Binding mutations in a nanobody against a Fusobacterium HU protein

The target is an HU family DNA-binding protein from Fusobacterium.

Target sequence: MIRYEIEEKLAKALRIKDLSKVNSKIKNFWEAVYEILNENGELTIEDFGKFSINQVKPKKVVSFRGNYISKPNKKIKFMVNPKFRKRVK

Starting nanobody, numbered sequentially along the chain: QVQLQESGGGLVQAGGSLRLSCVASGRTIEDDDNVWFRQAPGKERKFVAAIVFEFLMYAESVKGRFTISRDNAKNTVHLQMNSLKPEDTAVYYCHSFDHDLRINYWGKGTQVTVSS

Computed backbone of the complex, before any changes:
Amino acid sequence: MIRYEIEEKLAKALRIKDLSKVNSKIKNFWEAVYEILNENGELTIEDFGKFSINQVKPKKVVSFRGNYISKPNKKIKFMVNPKFRKRVK
Amino acid sequence: QVQLQESGGGLVQAGGSLRLSCVASGRTIEDDDNVWFRQAPGKERKFVAAIVFEFLMYAESVKGRFTISRDNAKNTVHLQMNSLKPEDTAVYYCHSFDHDLRINYWGKGTQVTVSS
Repeated sequence: MIRYEIEEKLAKALRIKDLSKVNSKIKNFWEAVYEILNENGELTIEDFGKFSINQVKPKKVVSFRGNYISKPNKKIKFMVNPKFRKRVK
Repeated sequence: QVQLQESGGGLVQAGGSLRLSCVASGRTIEDDDNVWFRQAPGKERKFVAAIVFEFLMYAESVKGRFTISRDNAKNTVHLQMNSLKPEDTAVYYCHSFDHDLRINYWGKGTQVTVSS
């Protein structure tokens, strides 16, 4: 399904006549997700799920070739809301 | 001239409730993204709750206690704040984003003080 068809379907479902407004709303939705995660490290979207950012702290790694300290990293987690999961089944 | 006016703040005891209202004038906000922010003394302004593309979004610190809603007939956004804690003390700001003109509108803020 091409991007224009997705936007058209959303416009009809949400009763929005202007497709450029639908595009703006989708863009701002993701921008809000990014900005909030960058500021707070977590975000709950009702009936959909929760995004969170976890720092993975350096740790000692034991391997057959020796030991080393892992580098810091970020992991992004998404925990699906049960209501959303029920709709998919 | 577009204006956002918050009301409903005040002093409340811990465990209490307040209902904030943000009334918009000069344009209809039904199609806007609507956000509540708060700023505690000496802190940066932080996200609280939003209506974005019909999704209700919440900071984890307020999830389950606060509810954002919009009354389109009154051109008003609300923040129902239950089980208030001293750490909820802040100035609460209403924000609206106009998708047609791509303009951000801000209210002047309303003080919420939660005493222990």

All structures and binding effects described here are computed predictions, not measurements.

1. Q: Is the variant with F53Q and F55Y a weaker or stronger partner for the target? A: Far weaker than the starting design, the prediction suggests. Binder Phe53, in CDR2, originally rests against target Leu10, Leu14, Lys25 and Ile26, and binder Phe55 against target Phe29 and Ile45. Both mutations bring polar groups to this largely greasy surface, a plausible reason why the candidate cannot be placed reliably. The starting design remains the running best.

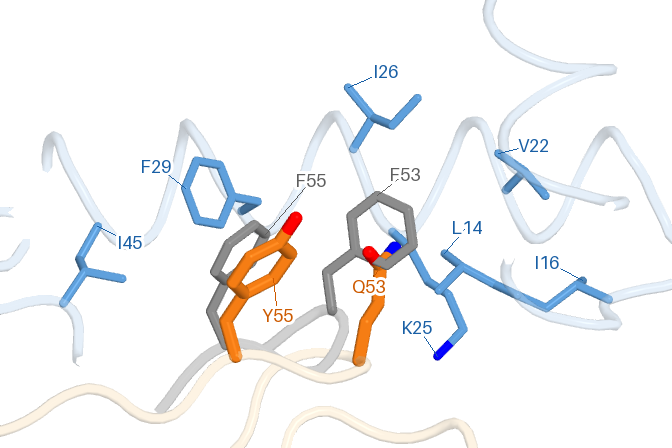
F53Q and F55Y overlaid on the earlier pose, with old side chains gray, new ones orange and target residues, including Leu14 and Phe29, blue. Dashes in these pictures mark polar contacts in a single prediction; the text goes by what most predictions agree on, which may be fewer bonds.

2. Q: How would you characterise the impact of D31G, F53H and L56M on the bound state? A: It is predicted to be greatly destabilised, with no dependable binding geometry. Glycine removes the charge that pairs binder Asp31 with target Lys21, and histidine makes position 53 more polar. Binder Leu56 lies against target Glu46 and shares a backbone hydrogen bond with it, which methionine could in principle keep.

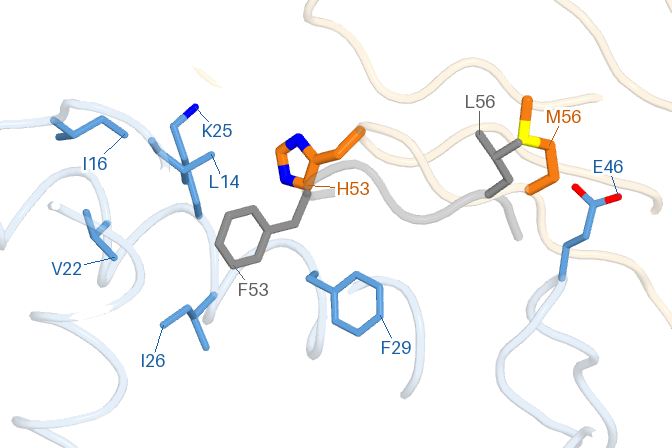
F53H and L56M with target Leu14, Ile26, Phe29 and Glu46.

3. Q: Would you expect D31P and D33K to destabilise the complex? A: Yes, the modelled complex is less stable, and its arrangement is uncertain. In the binder's CDR1, Asp31 pairs with target Lys21 and Asp33 hydrogen-bonds to target Asn28. Removing these acids and adding a lysine probably suits the lysine-rich target helix poorly, and proline may also distort the loop.

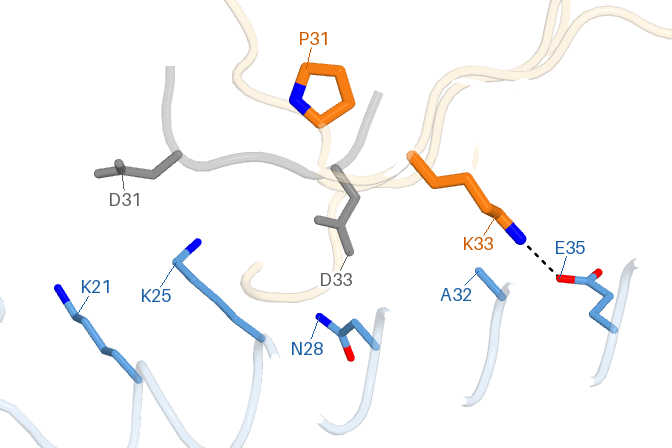
D31P and D33K with target Lys21, Lys25 and Asn28.

4. Q: What verdict would you give F55H, L56V and Y58I? A: Very unfavourable; predicted binding falls sharply and no clear placement emerges. Binder Leu56 and Tyr58 pair backbone to backbone with target Glu46 and Thr44, along a strand edge. Valine and isoleucine usually suit strands, so suspicion falls on the polar histidine facing target Phe29 and Ile45, although its effect is not isolated.

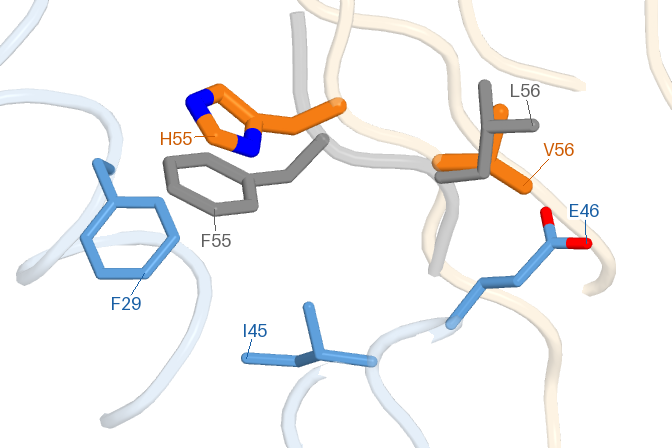
F55H and L56V overlaid on the earlier pose, with target Phe29, Ile45 and Glu46.

5. Q: I only have budget for variants that improve binding. Does F53I with F97H qualify? A: It doesn't; predicted binding goes down. Binder Ile53 keeps target Leu14 and Lys25 and gains Phe29, but loses Leu10 and Ile26. In CDR3, His97 lacks the contact that Phe97 makes with target Asn28. Binder Asp31 and Asp33 also lose polar links to the helix, which new contacts from binder Val52 and His99 apparently fail to offset.

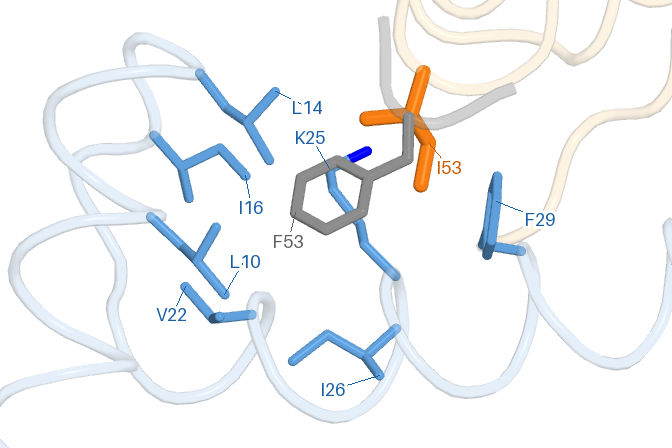
F53I with target Leu10, Leu14, Lys25, Ile26 and Phe29.

6. Q: Do E54S and F97Q make a weaker or stronger partner? A: Weaker, by prediction, and without a trustworthy bound structure. Binder Glu54 has no lasting contact with the target, whereas Phe97 leans on target Asn28. Losing that ring is the more direct explanation, but removing an acid could also lessen attraction to this basic protein.

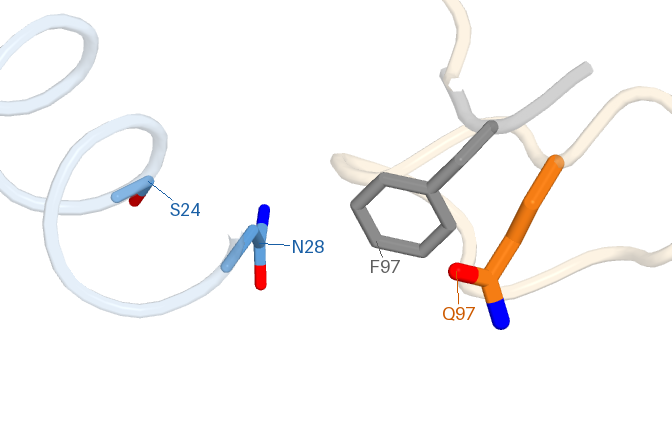
F97Q with target Ser24 and Asn28.

7. Q: How do F53P, F97Y and H99N affect the bound state? A: It is strongly destabilised in the model, leaving the new contacts unknown. Proline removes the Phe53 ring from the target's hydrophobic patch and constrains CDR2. Binder His99 hydrogen-bonds to target Ser24 and lies along Lys25 and Asn28, a span that asparagine may be too small to cover. The part played by F97Y cannot be separated.

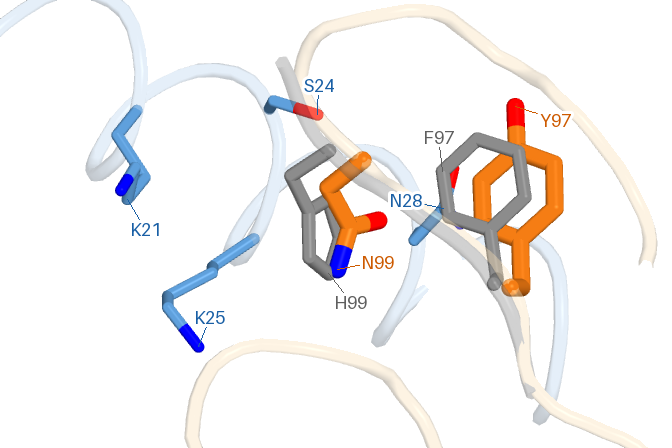
H99N and F97Y overlaid on the earlier pose, with target Ser24, Lys25 and Asn28.

8. Q: Would you expect F53W, F55L and F97Y to destabilise the complex? A: Yes, a large loss of stability is predicted, with no settled orientation. Binder positions 53 and 55 stay hydrophobic, so shape may matter too. Tryptophan could crowd target Leu14 and Ile26, while leucine could cover target Phe29 and Ile45 less fully. Tyrosine preserves the ring that meets target Asn28.

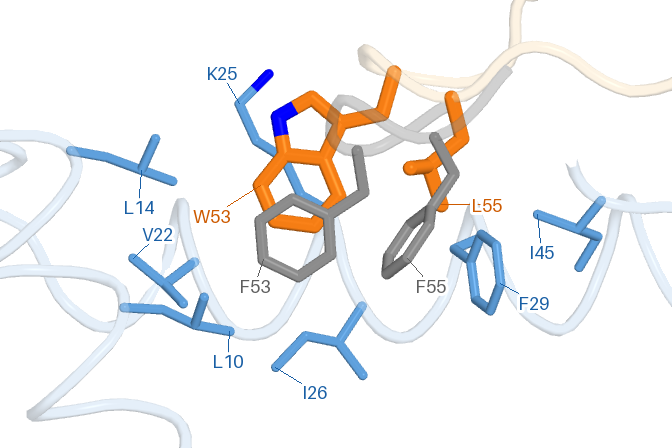
F53W and F55L with target Leu14, Ile26, Phe29 and Ile45.

9. Q: What is your verdict on F55Y, Y58F and H99Y? A: Unfavourable; computed binding drops steeply and no convincing complex forms. Binder position 58 holds target Thr44 through its backbone, which should not require the hydroxyl. Likelier problems are the new hydroxyl at 55, near target Phe29 and Ile45, or the larger ring at 99, which may disrupt the hydrogen bond to target Ser24.

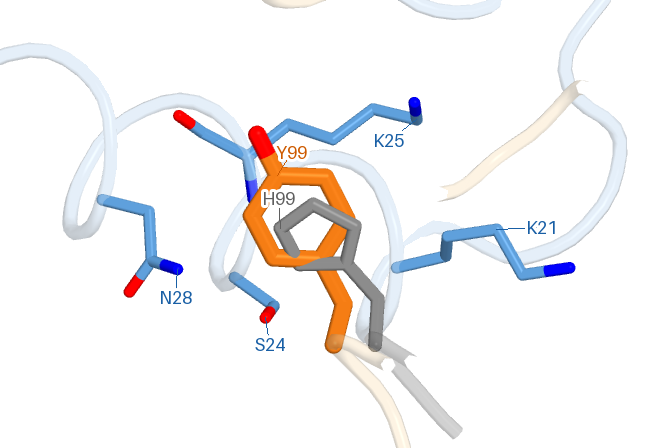
H99Y overlaid on the earlier pose, with target Ser24, Lys25 and Asn28.

10. Q: With a budget only for improved binders, does F53L with D100G qualify? A: It doesn't; predicted binding is about flat. Binder Leu53 keeps target Leu10 and Lys25, exchanging Leu14 and Ile26 for Phe29. Glycine gives up the salt bridge from binder Asp100 to target Lys21, but also removes a like charge near target Asp18, so these effects may cancel. Neither mutation is kept from this candidate.

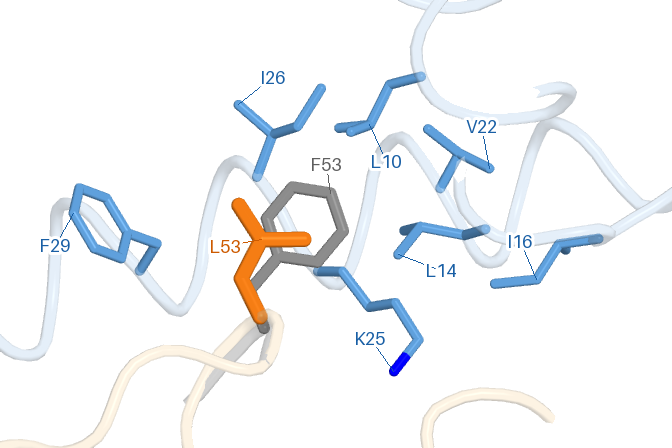
F53L with target Leu10, Leu14, Lys25 and Phe29.

11. Q: Is the variant with F55L and Y58P a weaker or stronger partner? A: Much weaker in the prediction, which offers no reliable placement. Proline lacks an amide hydrogen and fits strands poorly, so it probably disrupts the backbone pairing of binder position 58 with target Thr44. Leucine again takes away the aromatic face presented to target Phe29 and Ile45.

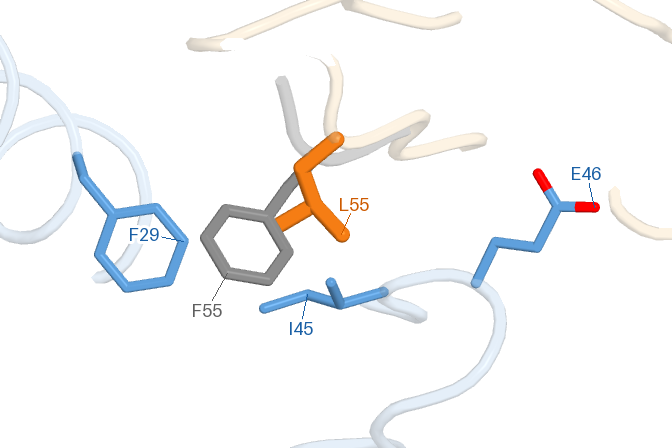
F55L overlaid on the earlier pose, with target Phe29, Ile45 and Glu46.

12. Q: How would you characterise the impact of V52I and Y58R on the bound state? A: It is predicted to be stabilised. Binder Arg58 keeps the backbone bond to target Thr44 and adds a salt bridge to Glu46, while binder Ile52 meets target Phe29 as valine does. Elsewhere, binder Phe47 gains a backbone hydrogen bond to target Glu39, and binder Phe97 leaves target Asn28. The charge pair is an appealing explanation, though either mutation could contribute. Both enter the new running best.

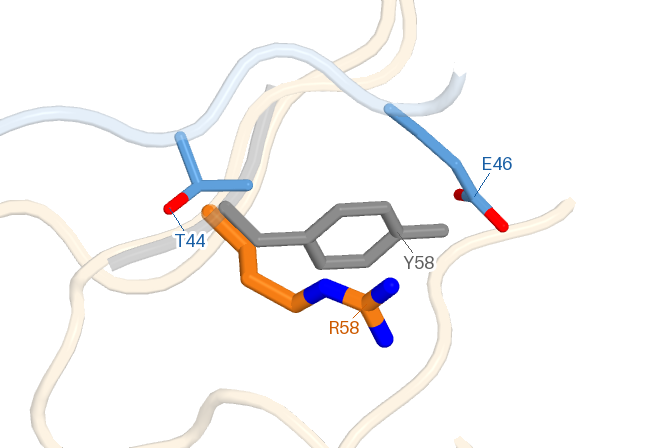
Y58R with target Thr44 and Glu46.

13. Q: Would you expect M57L, R58Y and H99N to destabilise the complex? A: Yes, the computed loss is large. Binder Met57 reaches target Phe29, Leu43 and Ile45, but leucine reaches only Leu43. Restoring Tyr58 forfeits the salt bridge to target Glu46. Binder Asn99 hydrogen-bonds to target Asn28 instead of Ser24, and binder Asp100 parts from target Lys21. Thinner packing and lost charge pairs probably add up.

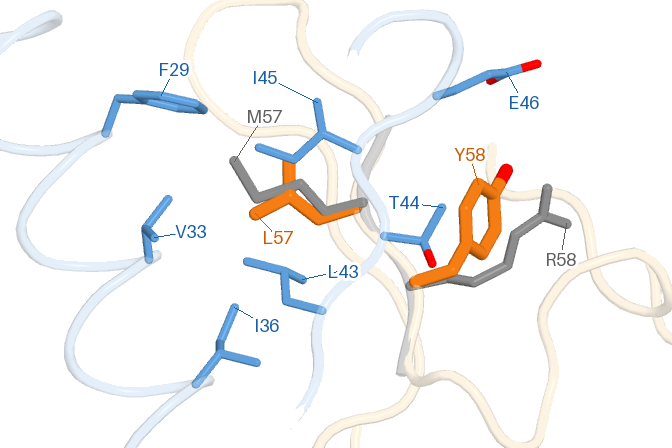
M57L and R58Y with target Phe29, Leu43, Ile45 and Glu46.

14. Q: What verdict would you give F53L and M57F? A: Favourable; predicted binding goes up. Binder Phe57 retains methionine's contacts with target Phe29, Leu43 and Ile45 and extends to Ala32 and Val33, apparently filling the space between helix and strand better. Binder Leu53 trades target Leu14 for Phe29, keeping Lys25 and Ile26. The flat result of candidate 10, which includes F53L, points towards M57F without proving it responsible. Both are carried forward.

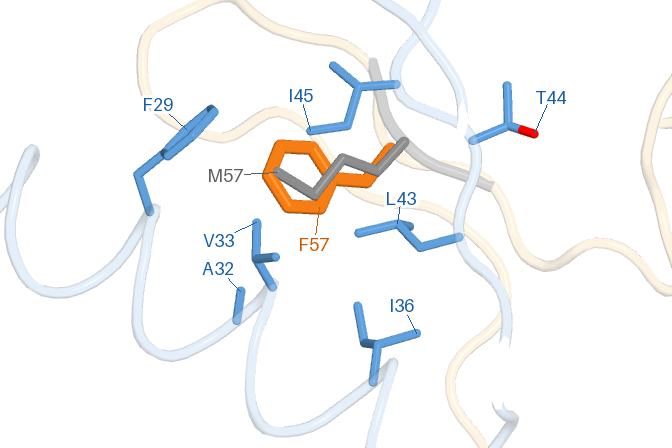
M57F with target Phe29, Ala32, Val33, Leu43 and Ile45.

15. Q: I can only afford variants that bind better. Does L53Y with H99Y qualify? A: It doesn't; expected binding falls a long way and the geometry becomes uncertain. Tyrosine at 53 brings a hydroxyl towards target Ile26 and Phe29. At 99 it replaces a histidine fitted against target Lys21, Ser24, Lys25 and Asn28. Either site may lack room for it.

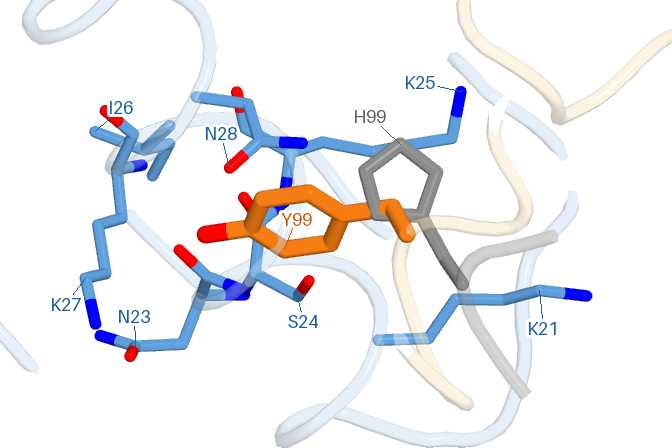
H99Y overlaid on the earlier pose, with target Lys21, Ser24, Lys25 and Asn28.

16. Q: Do I52F and F57G make a weaker or stronger partner? A: Far weaker, according to a prediction that finds no firm binding mode. Glycine deletes the binder ring lodged among target Phe29, Val33, Leu43 and Ile45, probably leaving a cavity. Enlarging binder position 52, beside target Phe29, does not compensate and may add crowding.

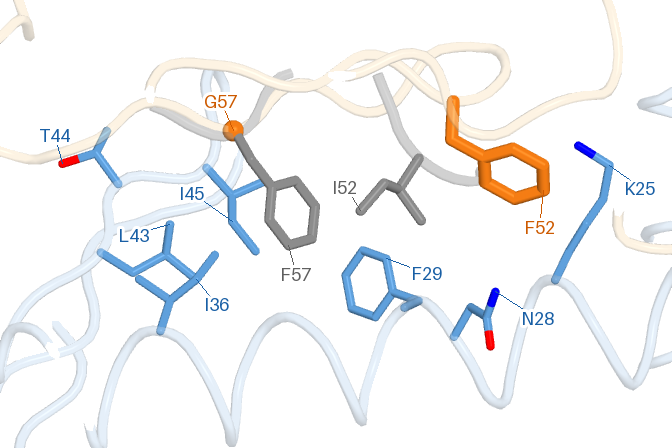
F57G and I52F overlaid on the earlier pose, with target Phe29, Leu43 and Ile45.

17. Q: How do D33T and F55S affect the bound state? A: The modelled state is greatly destabilised and poorly defined. Binder Phe55 covers target Phe29, Ile45 and Phe48 in the running best, and small, polar serine is unlikely to replace that packing. Threonine may also fail to reproduce the hydrogen bond from binder Asp33 to target Asn28.

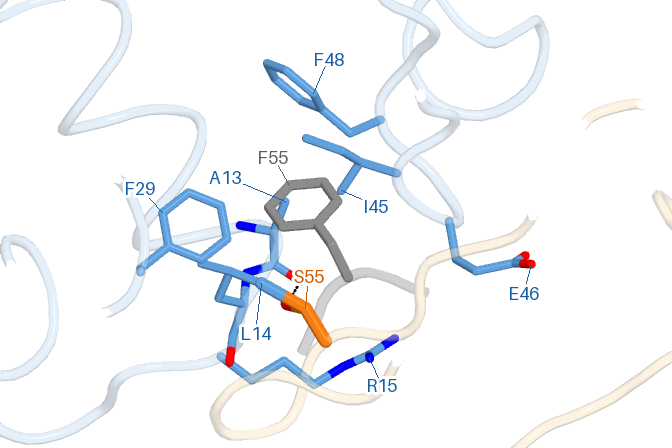
F55S with target Leu14, Phe29, Ile45 and Phe48.

18. Q: Would you expect D33N, A59P and F97Y to destabilise the complex? A: No, it is predicted to be stabilised. Binder Asn33 preserves the hydrogen bond to target Asn28, which Tyr97 only grazes where Phe97 packs against it. Binder Pro59 brushes target Glu42, where alanine has no steady contact. Meanwhile binder Leu53 gains target Leu14 and Ile16, and binder Asp31 moves its salt bridge from target Lys21 to Lys25, losing its backbone hydrogen bond. The mutated residues' own contacts do not explain the gain. All three mutations join the running best.

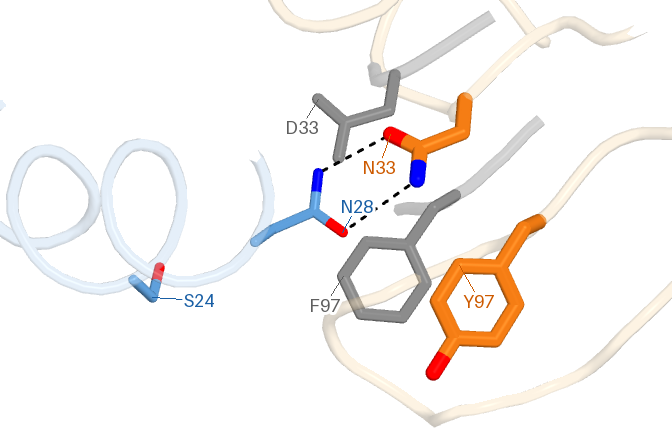
D33N and F97Y with target Ser24 and Asn28.

19. Q: What is your verdict on L53K and L56T? A: Very unfavourable; predicted binding plunges, with no credible placement. Binder Leu53 sits among target Leu14, Ile16, Lys25 and Phe29, so lysine would probably bury a positive charge beside another. Threonine could keep the backbone bond to target Glu46 but may pack against it less well. Neither mutation is kept.

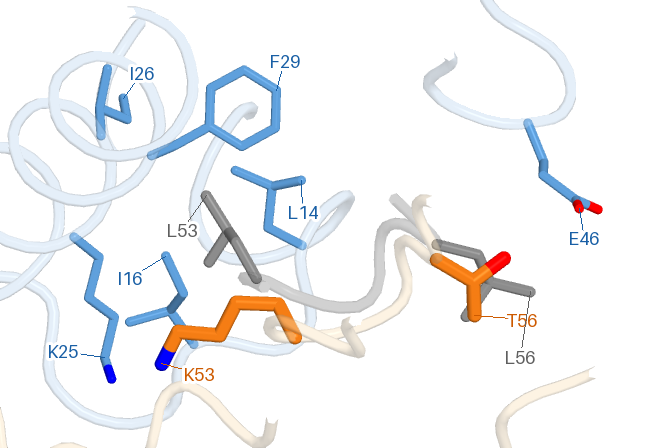
L53K and L56T overlaid on the earlier pose, with target Leu14, Lys25, Phe29 and Glu46.

The best design overall is candidate 18, carrying D33N, V52I, F53L, M57F, Y58R, A59P and F97Y. It is predicted to bind far better than the starting design, and its interface is modelled with moderate confidence.

Final sequence: QVQLQESGGGLVQAGGSLRLSCVASGRTIEDDNNVWFRQAPGKERKFVAAIILEFLFRPESVKGRFTISRDNAKNTVHLQMNSLKPEDTAVYYCHSYDHDLRINYWGKGTQVTVSS

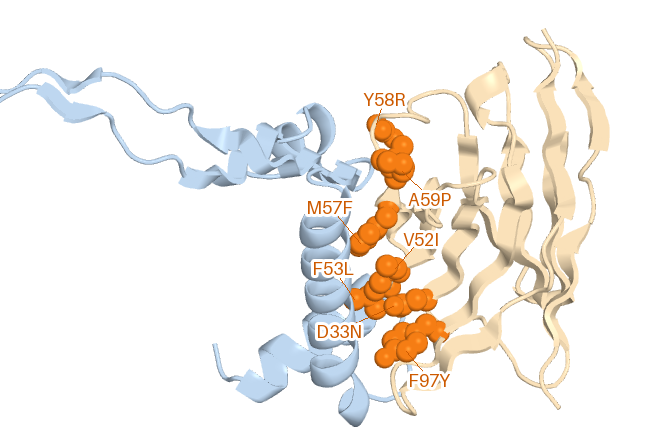
The final complex, with the target pale blue, the binder pale orange and side chains that differ from the start as orange spheres.

Against this target, the predictions favour a hydrophobic CDR2 gathered around target Phe29. That means isoleucine or valine at binder position 52, leucine or phenylalanine at 53 towards target Leu14, and phenylalanine at both 55 and 57 over target Ile45. Framework Phe47 extends this surface to target Ile36 and Leu43. Alongside it, binder positions 56 and 58 need backbones able to pair with the target's strand edge, with arginine at 58 also reaching target Glu46.

At the rim, the predictions favour polar partners: acids at binder positions 31, 60 and 100 facing target lysines, asparagine or aspartate at 33 for target Asn28, an aromatic ring at 97 and histidine at 99. Asp100 may be dispensable, and Phe47 and Glu60 are untested. Because every candidate combines mutations, these single-position preferences are inferences. The predictions argue against polar, charged or oversized residues at 53, replacing Phe55 or His99, shortening the side chain at 57, and proline at 53 or 58.